Biochemist: The target is an Htaa domain-containing protein from an unclassified Microbacterium, with this sequence: MTRGLTWGLKRSFRDYVAGIDDGRETADGGARIDGAGFFFPLAHEGEVVRFSGRVALSAYSGLLELRIEDPWVEREGEGWVLTILDPTSRSQPRARLPLCVLTETDSADDGDDGRGFRTLETRLAPSGARLFDGVYVPGSLLDPVRFVGVQPPSEIAAATRG

The starting nanobody, numbered sequentially along its chain, is: EVQLVESGGGVVQPGGSLRLSCAASGSTFGMIAMAWYRQAPGKQRELVALINAAGRTKSADSVKGRFTISRVNAKDTVYLQMNSLRPEDTALYYCYMPKATEDGILKYWGQGTLVTVSS

Predicted structure:
């Protein structure tokens, strides 16, 4: 079982891009695209859980463009933030951009753990909304992320302190 | 619900100019883009020009330098300024707006406005 993060982004948006004449999705750096969505392999497990790889969506000769590179997940308050390499950063090292806020799902009082899969509700962060050029606003619901063979940071941190 | 209403079409001599307007009645919140398409007799509908929510634009190569798409600050009206018109620009021009909603992408089309370029 390959450990990583699966994410559908937003199914309706991906379907729309696929319907555009020059619409395409590409993956590299170990990331994959299949019927279930995007997959980013696990790179490092720690206080920040790091995934690697790059997925890009494009259409309209580049007027529609979205790049998700090296998603990392870290604890923030009662939830988590998913960050990516900022596609506009020219700094070294490249800056990270908070893309999404992650929270427990609707039956999350008990959580869904112990089976090697964990699904979190995913909403667009303010800085992530800029990447969508106003198509989705901050707080917009996206497809949930799913952790495969790894837990989000606070689950691991709480267990090791024990 | 959004309705798109085009206006500004007509008959013009080669080398002339026209300005098309597309007014949206209803909310444009969540729009991916607003675009002009055209369809000449016997041809497939083709993209002419597109403006995204951030105001960036793209035009088809066949109209580059001659046609300019723009949007009013209220974001409910889009224009196509067409200069140096040629007979091959004769077509029915449609306004198009794909709009993201919580449940999917809705695709709105206007009824079209006819542009005829003839000597």
């Amino acid at each position: 079982m390959t450990r990583g993060l699966t994410w559908g982004l937003k199914r309706s948006f991906r379907d729309y891009v696929a319907g555009i004449d020059d619409g395409r999705e590409t993956a590299d750096g170990g990331a994959r695209i299949d019927g279930a969505g995007f997959f980013f392999p696990l790179a490092h497990e720690g206080e920040v859980v790091r995934f690697s790889g790059r997925v890009a969506l494009s259409a309209y000769s580049g007027l529609l463009e979205l790049r998700i590179e090296d998603p990392w997940v870290e604890r923030e308050g009662e939830g988590w933030v998913l960050t990516i390499l900022d596609p506009t950063s020219r700094s070294q090292p490249r800056a990270r951009l908070p893309l999404c806020v992650l929270t427990e799902t609707d039956s999350a009082d008990d959580g869904d753990d112990g089976r090697g899969f964990r699904t979190l509700e995913t909403r667009l962060a303010p800085s992530g909304a800029r990447l969508f050029d106003g198509v989705y606003v901050p707080g917009s619901l996206l497809d949930p992320v799913r952790f495969v063979g790894v837990q989000p940071p606070s689950e691991i941190a709480a267990a090791t302190r024990g | 619900e959004v309705q798109l209403v085009e206006s500004g079409g007509g008959v013009v001599q080669p080398g002339g100019s026209l300005r098309l307007s597309c007014a949206a009645s209803g909310s444009t919140f969540g729009m991916i883009a607003m675009a002009w398409y055209r369809q000449a007799p016997g041809k497939q509908r083709e993209l002419v020009a597109l403006i995204n929510a951030a105001g960036r634009t793209k035009s088809a190569d066949s109209v580059k330098g001659r046609f300019t798409i723009s949007r009013v600050n209220a974001k409910d009206t889009v224009y196509l300024q067409m200069n140096s018109l040629r007979p091959e620009d004769t077509a029915l021009y449609y306004c198009y707006m794909p709009k993201a909603t919580e449940d999917g992408i809705l695709k709105y089309w206007g009824q079209g406005t006819l542009v005829t370029v003839s000597s």

Structural biologist: Every structure and binding effect here is computed rather than measured.

Biochemist: The first replacement is L to G at position 50, in CDR2, where the leucine rests against the target's Y60 and L63. What happens?

Structural biologist: The design is a poorer predicted binder. Glycine only grazes L63 and loses Y60, so removing the side chain probably leaves this hydrophobic patch uncovered. The starting design remains the template, the best so far and the basis for the next replacement.

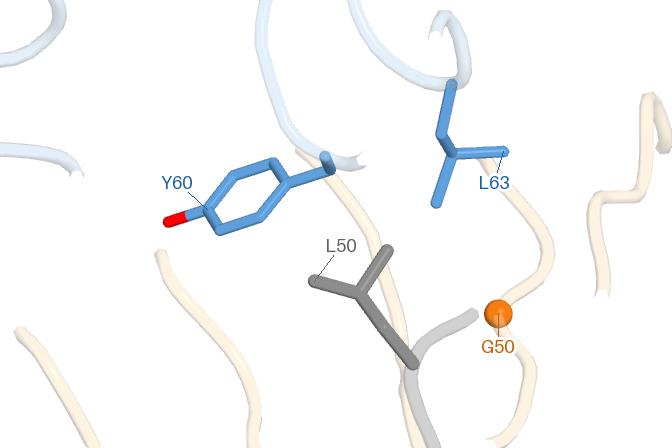
L to G at position 50 near the target's Y60 and L63, with the old side chain in gray, the new residue in orange and target residues in blue. Each close-up shows one of several predicted models, with close polar atoms joined by dashes; the text counts only contacts that most of the models share.

Biochemist: What about K to E at position 107, in CDR3? The lysine just brushes the target's Y16.

Structural biologist: This is expected to be a stronger binder, and it becomes the template. The glutamate lies against Y16, and the binder's Y96 gains a hydrogen bond to that same tyrosine. Elsewhere, the binder's R56 lets go of the target's L63, and its E102 loses a backbone hydrogen bond to the target's K10. A better fit around Y16 may outweigh those losses.

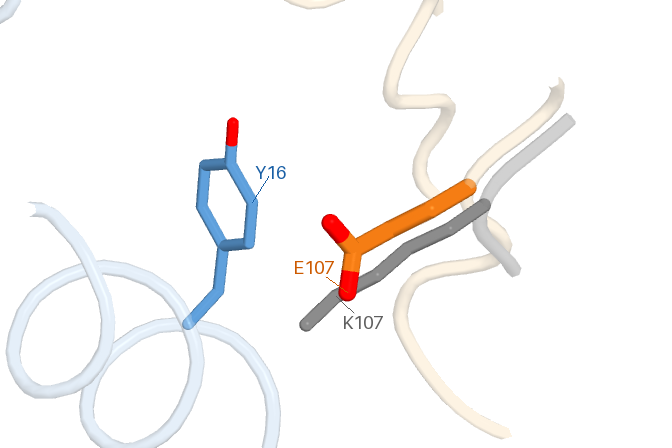
K to E at position 107, beside the target's Y16.

Biochemist: In CDR1, I32 sits against the target's Y16 and V135. How does I to K at position 32 fare?

Structural biologist: It is a far poorer predicted binder, so the isoleucine stays. The nanobody cannot be placed reliably on the target, which leaves the new contacts unknown. Burying a charge between an aromatic ring and a valine is probably costly.

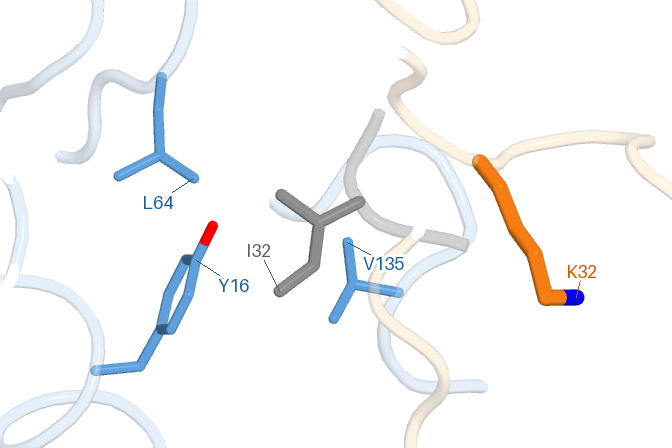
I to K at position 32, laid onto the earlier design's pose, with the target's Y16, L64 and V135.

Biochemist: Take I to L at position 105. This CDR3 isoleucine contacts S12 and Y16 on a target helix.

Structural biologist: The design is expected to be a much weaker binder and is dropped. Again the position of the nanobody is uncertain, so any reason is tentative. Leucine is the same size but branches farther from the backbone, and that shape may suit the helix surface or the binder's loop less well.

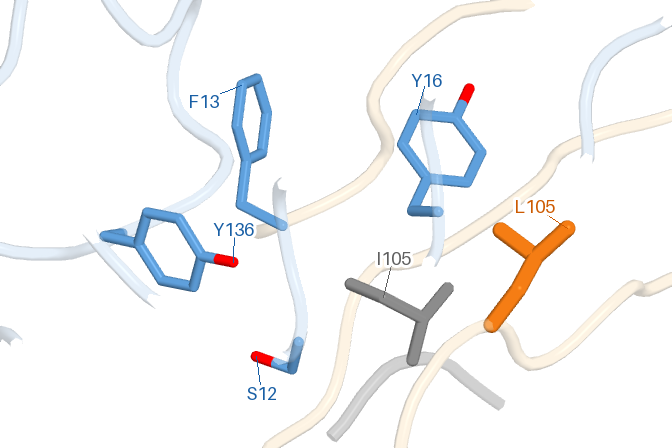
I to L at position 105, with the target's S12, F13, Y16 and Y136.

Biochemist: And Y to L at position 96, where the binder's tyrosine hydrogen-bonds to the target's Y16?

Structural biologist: That gives a much poorer predicted binder, and the template stands. Leucine makes no lasting contact with the target. It is shorter and cannot hydrogen-bond through its side chain, so it probably removes a link that this template relies on.

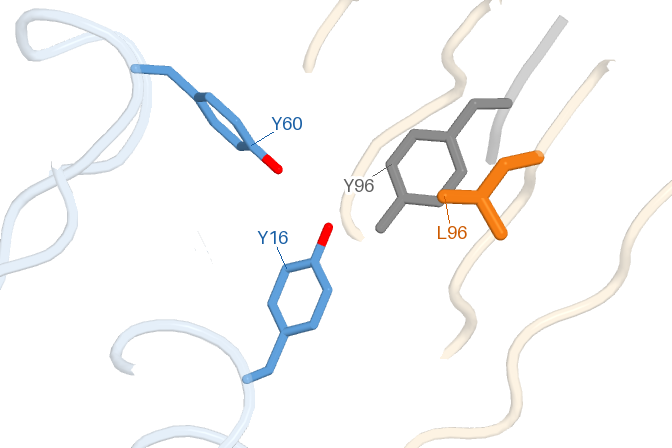
Y to L at position 96, near the target's Y16 and Y60.

Biochemist: What does I to V at position 105 do, given the isoleucine's contacts with the target's S12 and Y16?

Structural biologist: Predicted binding is about the same, and the template keeps isoleucine. Valine holds Y16 but loses S12, while the binder's E102 regains its backbone hydrogen bond to the target's K10. Valine and isoleucine both branch at the beta carbon, next to the backbone, which may be why valine is tolerated where leucine is not.

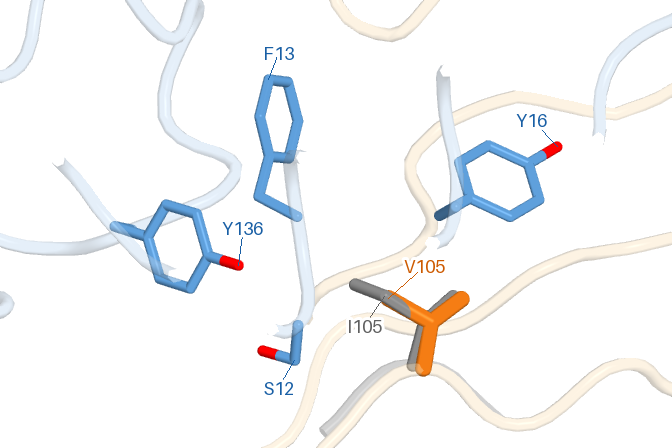
I to V at position 105, with the target's S12, F13, Y16 and Y136.

Biochemist: Then I to Y at position 105, putting a ring where isoleucine meets the target's S12 and Y16?

Structural biologist: A far weaker binder is expected, so it is not carried forward. Tyrosine touches Y16 and reaches the target's D15, but leaves S12. The ring probably fits badly in a space suited to a compact, beta-branched side chain.

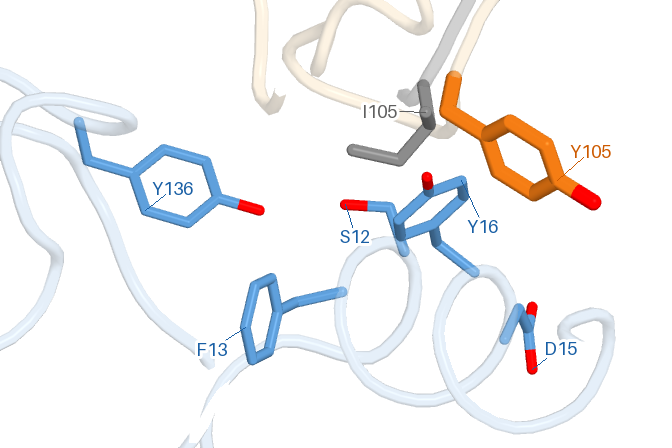
I to Y at position 105, with the target's S12, F13, D15, Y16 and Y136.

Biochemist: Y to F at position 96 removes the hydroxyl that bonds to the target's Y16. What is the outcome?

Structural biologist: The design is a much poorer predicted binder, and tyrosine stays. Phenylalanine makes only glancing contact with Y16. Since the ring is preserved, the hydrogen bond seems to be what matters in this template.

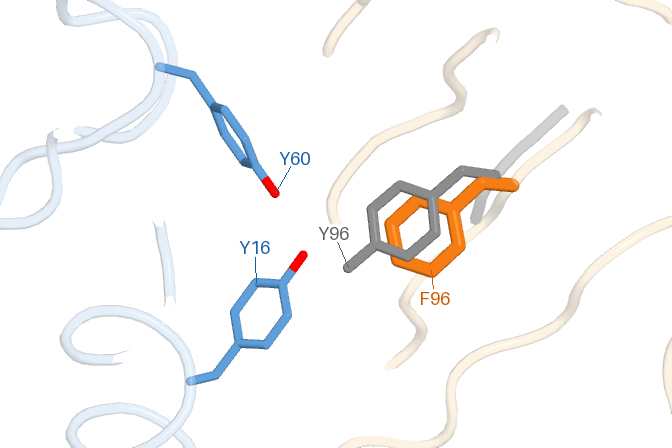
Y to F at position 96, near the target's Y16 and Y60.

Biochemist: How about A to V at position 33, in CDR1? The alanine has no consistent contact with the target.

Structural biologist: This one is a better predicted binder and takes over as the template. Valine reaches the target's Y60, and the binder's A100 picks up the target's V135. The extra methyl groups probably fill a gap beside the Y60 ring, burying more nonpolar surface.

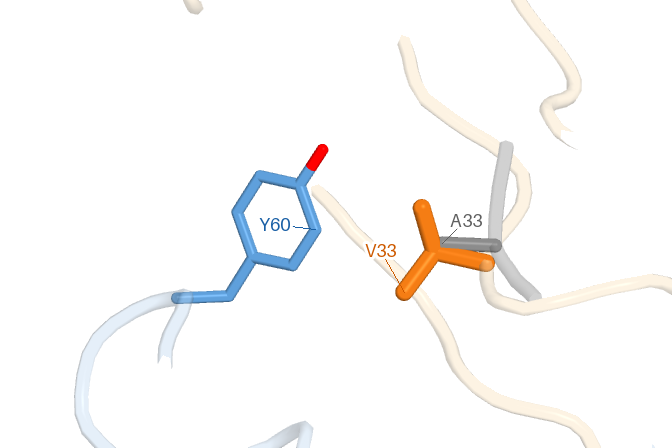
A to V at position 33, beside the target's Y60.

Biochemist: In CDR2, I51 only skims the target's L63. What comes of I to V at position 51?

Structural biologist: Predicted binding hardly changes, and the template is kept. Valine skims L63 just as lightly, and the bond from the binder's E102 backbone to the target's K10 reappears. This side chain probably contributes little to the interface.

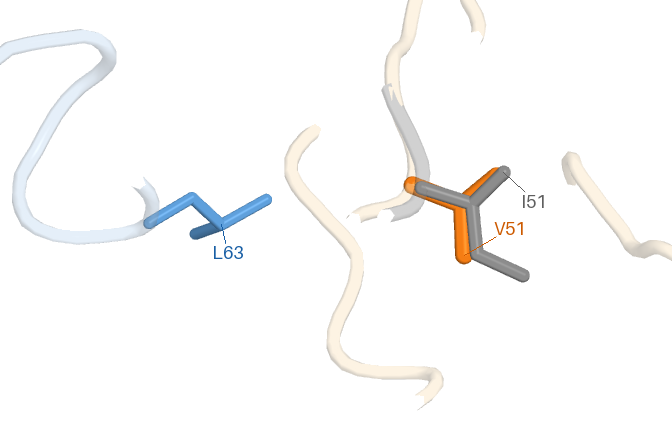
I to V at position 51, near the target's L63.

Biochemist: One design combines I to L at position 32, L to F at position 50 and I to V at position 105. On the target, the old residues contact Y16, L64 and V135 from position 32, Y60 and L63 from 50, and S12 and Y16 from 105. How does it do?

Structural biologist: It is expected to be a far weaker binder, and none of these is kept. The binder's L32 trades L64 for F13, F50 keeps both partners, and V105 loses S12. Its F29 gains the target's V137 and its E102 forms a salt bridge with K10, while its A100 loses V135. These contacts do not explain so large a drop. Valine at 105 is tolerated alone in an earlier template, so suspicion falls on the other replacements or on the combination.

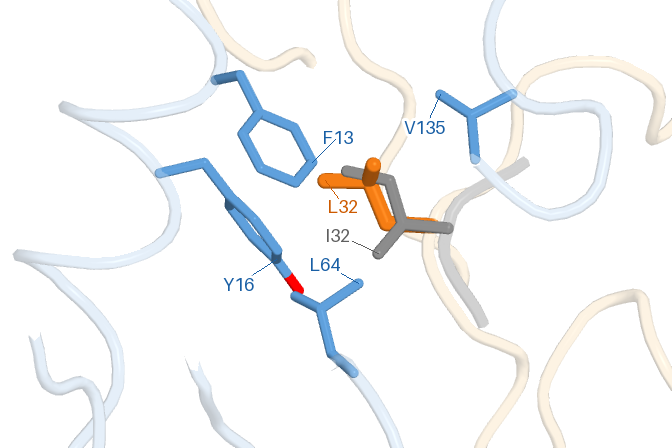
I to L at position 32, with the target's F13, Y16, L64 and V135.

Biochemist: What about T to I at position 28, F to R at position 29 and K to D at position 58 together? In the template, neither CDR1 residue holds a steady contact, while the CDR2 lysine lies against the target's S61 and L63.

Structural biologist: The result is a better predicted binder, and all three enter the template. The binder's I28 stays clear of the target, R29 rests on V137, and D58 hydrogen-bonds to S61 while still touching L63. A short carboxylate suits a serine, and arginine's long stem can cover a valine. Either might help, but no single replacement can be credited.

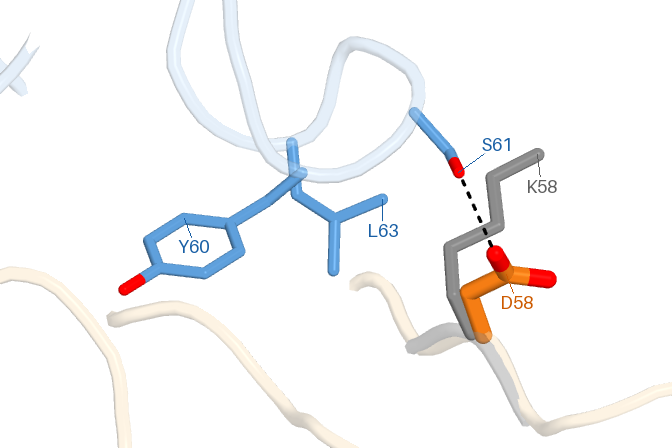
K to D at position 58, with the target's Y60, S61 and L63.

Biochemist: In this template, Y96 still hydrogen-bonds to the target's Y16. What does Y to F at position 96 do here?

Structural biologist: This time predicted binding is essentially unchanged, and the template retains tyrosine. Phenylalanine lightly touches the target's Y16 and Y60. The binder's I32 and P98 gain Y60 and its D58 settles against S61, while D58 loses L63 and I105 loses S12. The replacements adopted since the earlier Y to F design may make the hydrogen bond dispensable, so the cost of a replacement can depend on its surroundings.

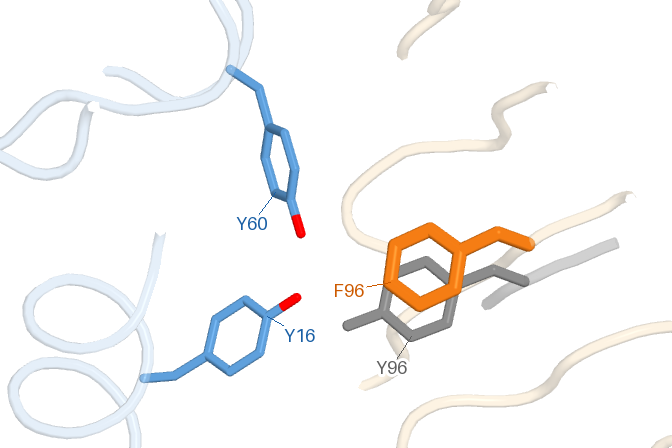
Y to F at position 96 in the later template, near the target's Y16 and Y60.

Biochemist: And T to L at position 57, a CDR2 residue in faint contact with the target's L63?

Structural biologist: It is neither a better nor a poorer predicted binder, so threonine stays. Leucine's contact with L63 is equally faint, suggesting a peripheral position. The binder's E102 regains its backbone bond to K10, while its R29 loses V137, D58 loses the bond to S61, and A100 loses V135, with little net effect.

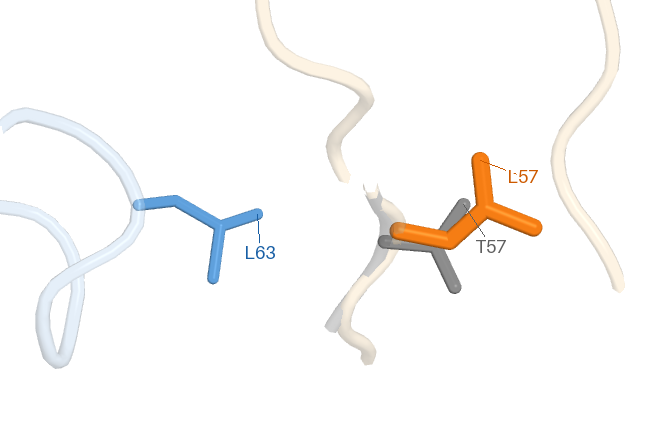
T to L at position 57, near the target's L63.

Biochemist: The binder's I105 now contacts the target's S12, F13 and Y16. How does I to M at position 105 compare?

Structural biologist: It is expected to be a weaker binder and is set aside. Methionine keeps only Y16. The binder's R29 and A100 lose V137 and V135, although its E102 bonds to K10 again. A flexible, unbranched chain probably holds less firmly against the helix, consistent with a preference for beta branching.

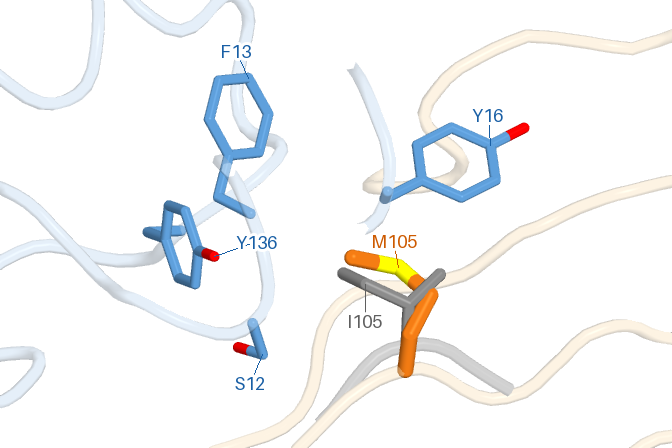
I to M at position 105, with the target's S12, F13, Y16 and Y136.

Biochemist: Consider A to R at position 54, in CDR2, where alanine scarcely reaches the target's D133.

Structural biologist: Predicted binding stays about level, and the template is unchanged. Arginine lies against D133, but no salt bridge appears. Opposite charges at what is probably an exposed edge may gain little, since water competes for both.

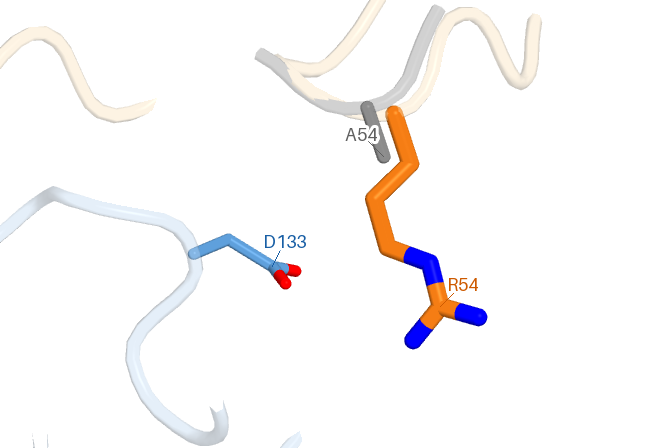
A to R at position 54, beside the target's D133.

Biochemist: What of D to Y at position 58? The aspartate hydrogen-bonds to the target's S61 and touches L63.

Structural biologist: The design is a comparable predicted binder, so aspartate remains. Tyrosine rests on S61 and L63 without that bond, and the binder's R56 gains a hydrogen bond to the backbone of the target's G62. These contacts may compensate, which suggests that a negative charge at 58 is not essential.

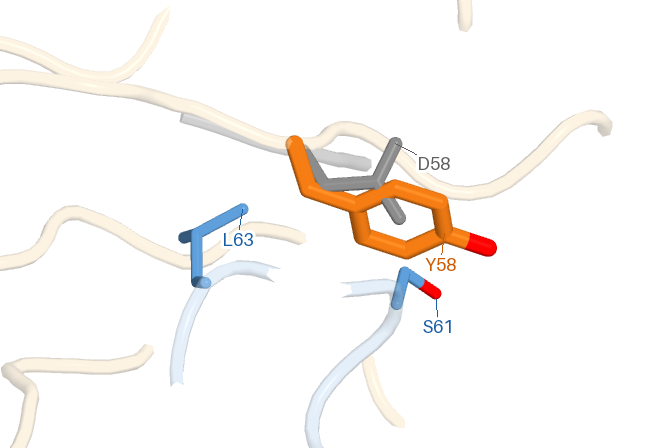
D to Y at position 58, with the target's S61 and L63.

Biochemist: Which design is best overall?

Structural biologist: The one carrying T to I at position 28, F to R at 29, A to V at 33, K to D at 58 and K to E at 107. It is expected to be a far stronger binder than the start, and its interface is predicted with confidence. Its sequence is: EVQLVESGGGVVQPGGSLRLSCAASGSIRGMIVMAWYRQAPGKQRELVALINAAGRTDSADSVKGRFTISRVNAKDTVYLQMNSLRPEDTALYYCYMPKATEDGILEYWGQGTLVTVSS

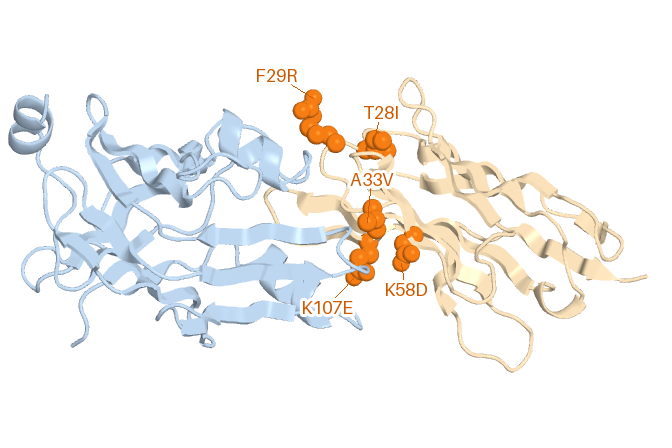
The whole final complex, with the target in pale blue, the binder in pale orange and the side chains that differ from the start as orange spheres.

Biochemist: So what does this target want from a binder?

Structural biologist: The predictions favor a close fit around the target's Y16, which the binder surrounds with I32, Y96, P98, I105 and E107. Position 32 does best with its nonpolar isoleucine, and 105 with a compact, beta-branched isoleucine or valine. Glutamate is preferred to lysine at 107. Tyrosine is the safest choice at 96, although phenylalanine is tolerated in the later template.

On the target's loop from Y60 to L63, they favor hydrophobic cover from the binder's V33 and L50, alongside a hydrogen bond from its N52 to the L63 backbone. Position 58 accepts aspartate or tyrosine. The binder's R29 and A100 cover the target's V135 to V137, though their individual worth is untested, and positions 51, 54 and 57 are indifferent to the replacements tried. The predictions argue against lysine at 32, glycine at 50, leucine at 96, and leucine, tyrosine or methionine at 105, and against assuming that several conservative replacements are harmless together.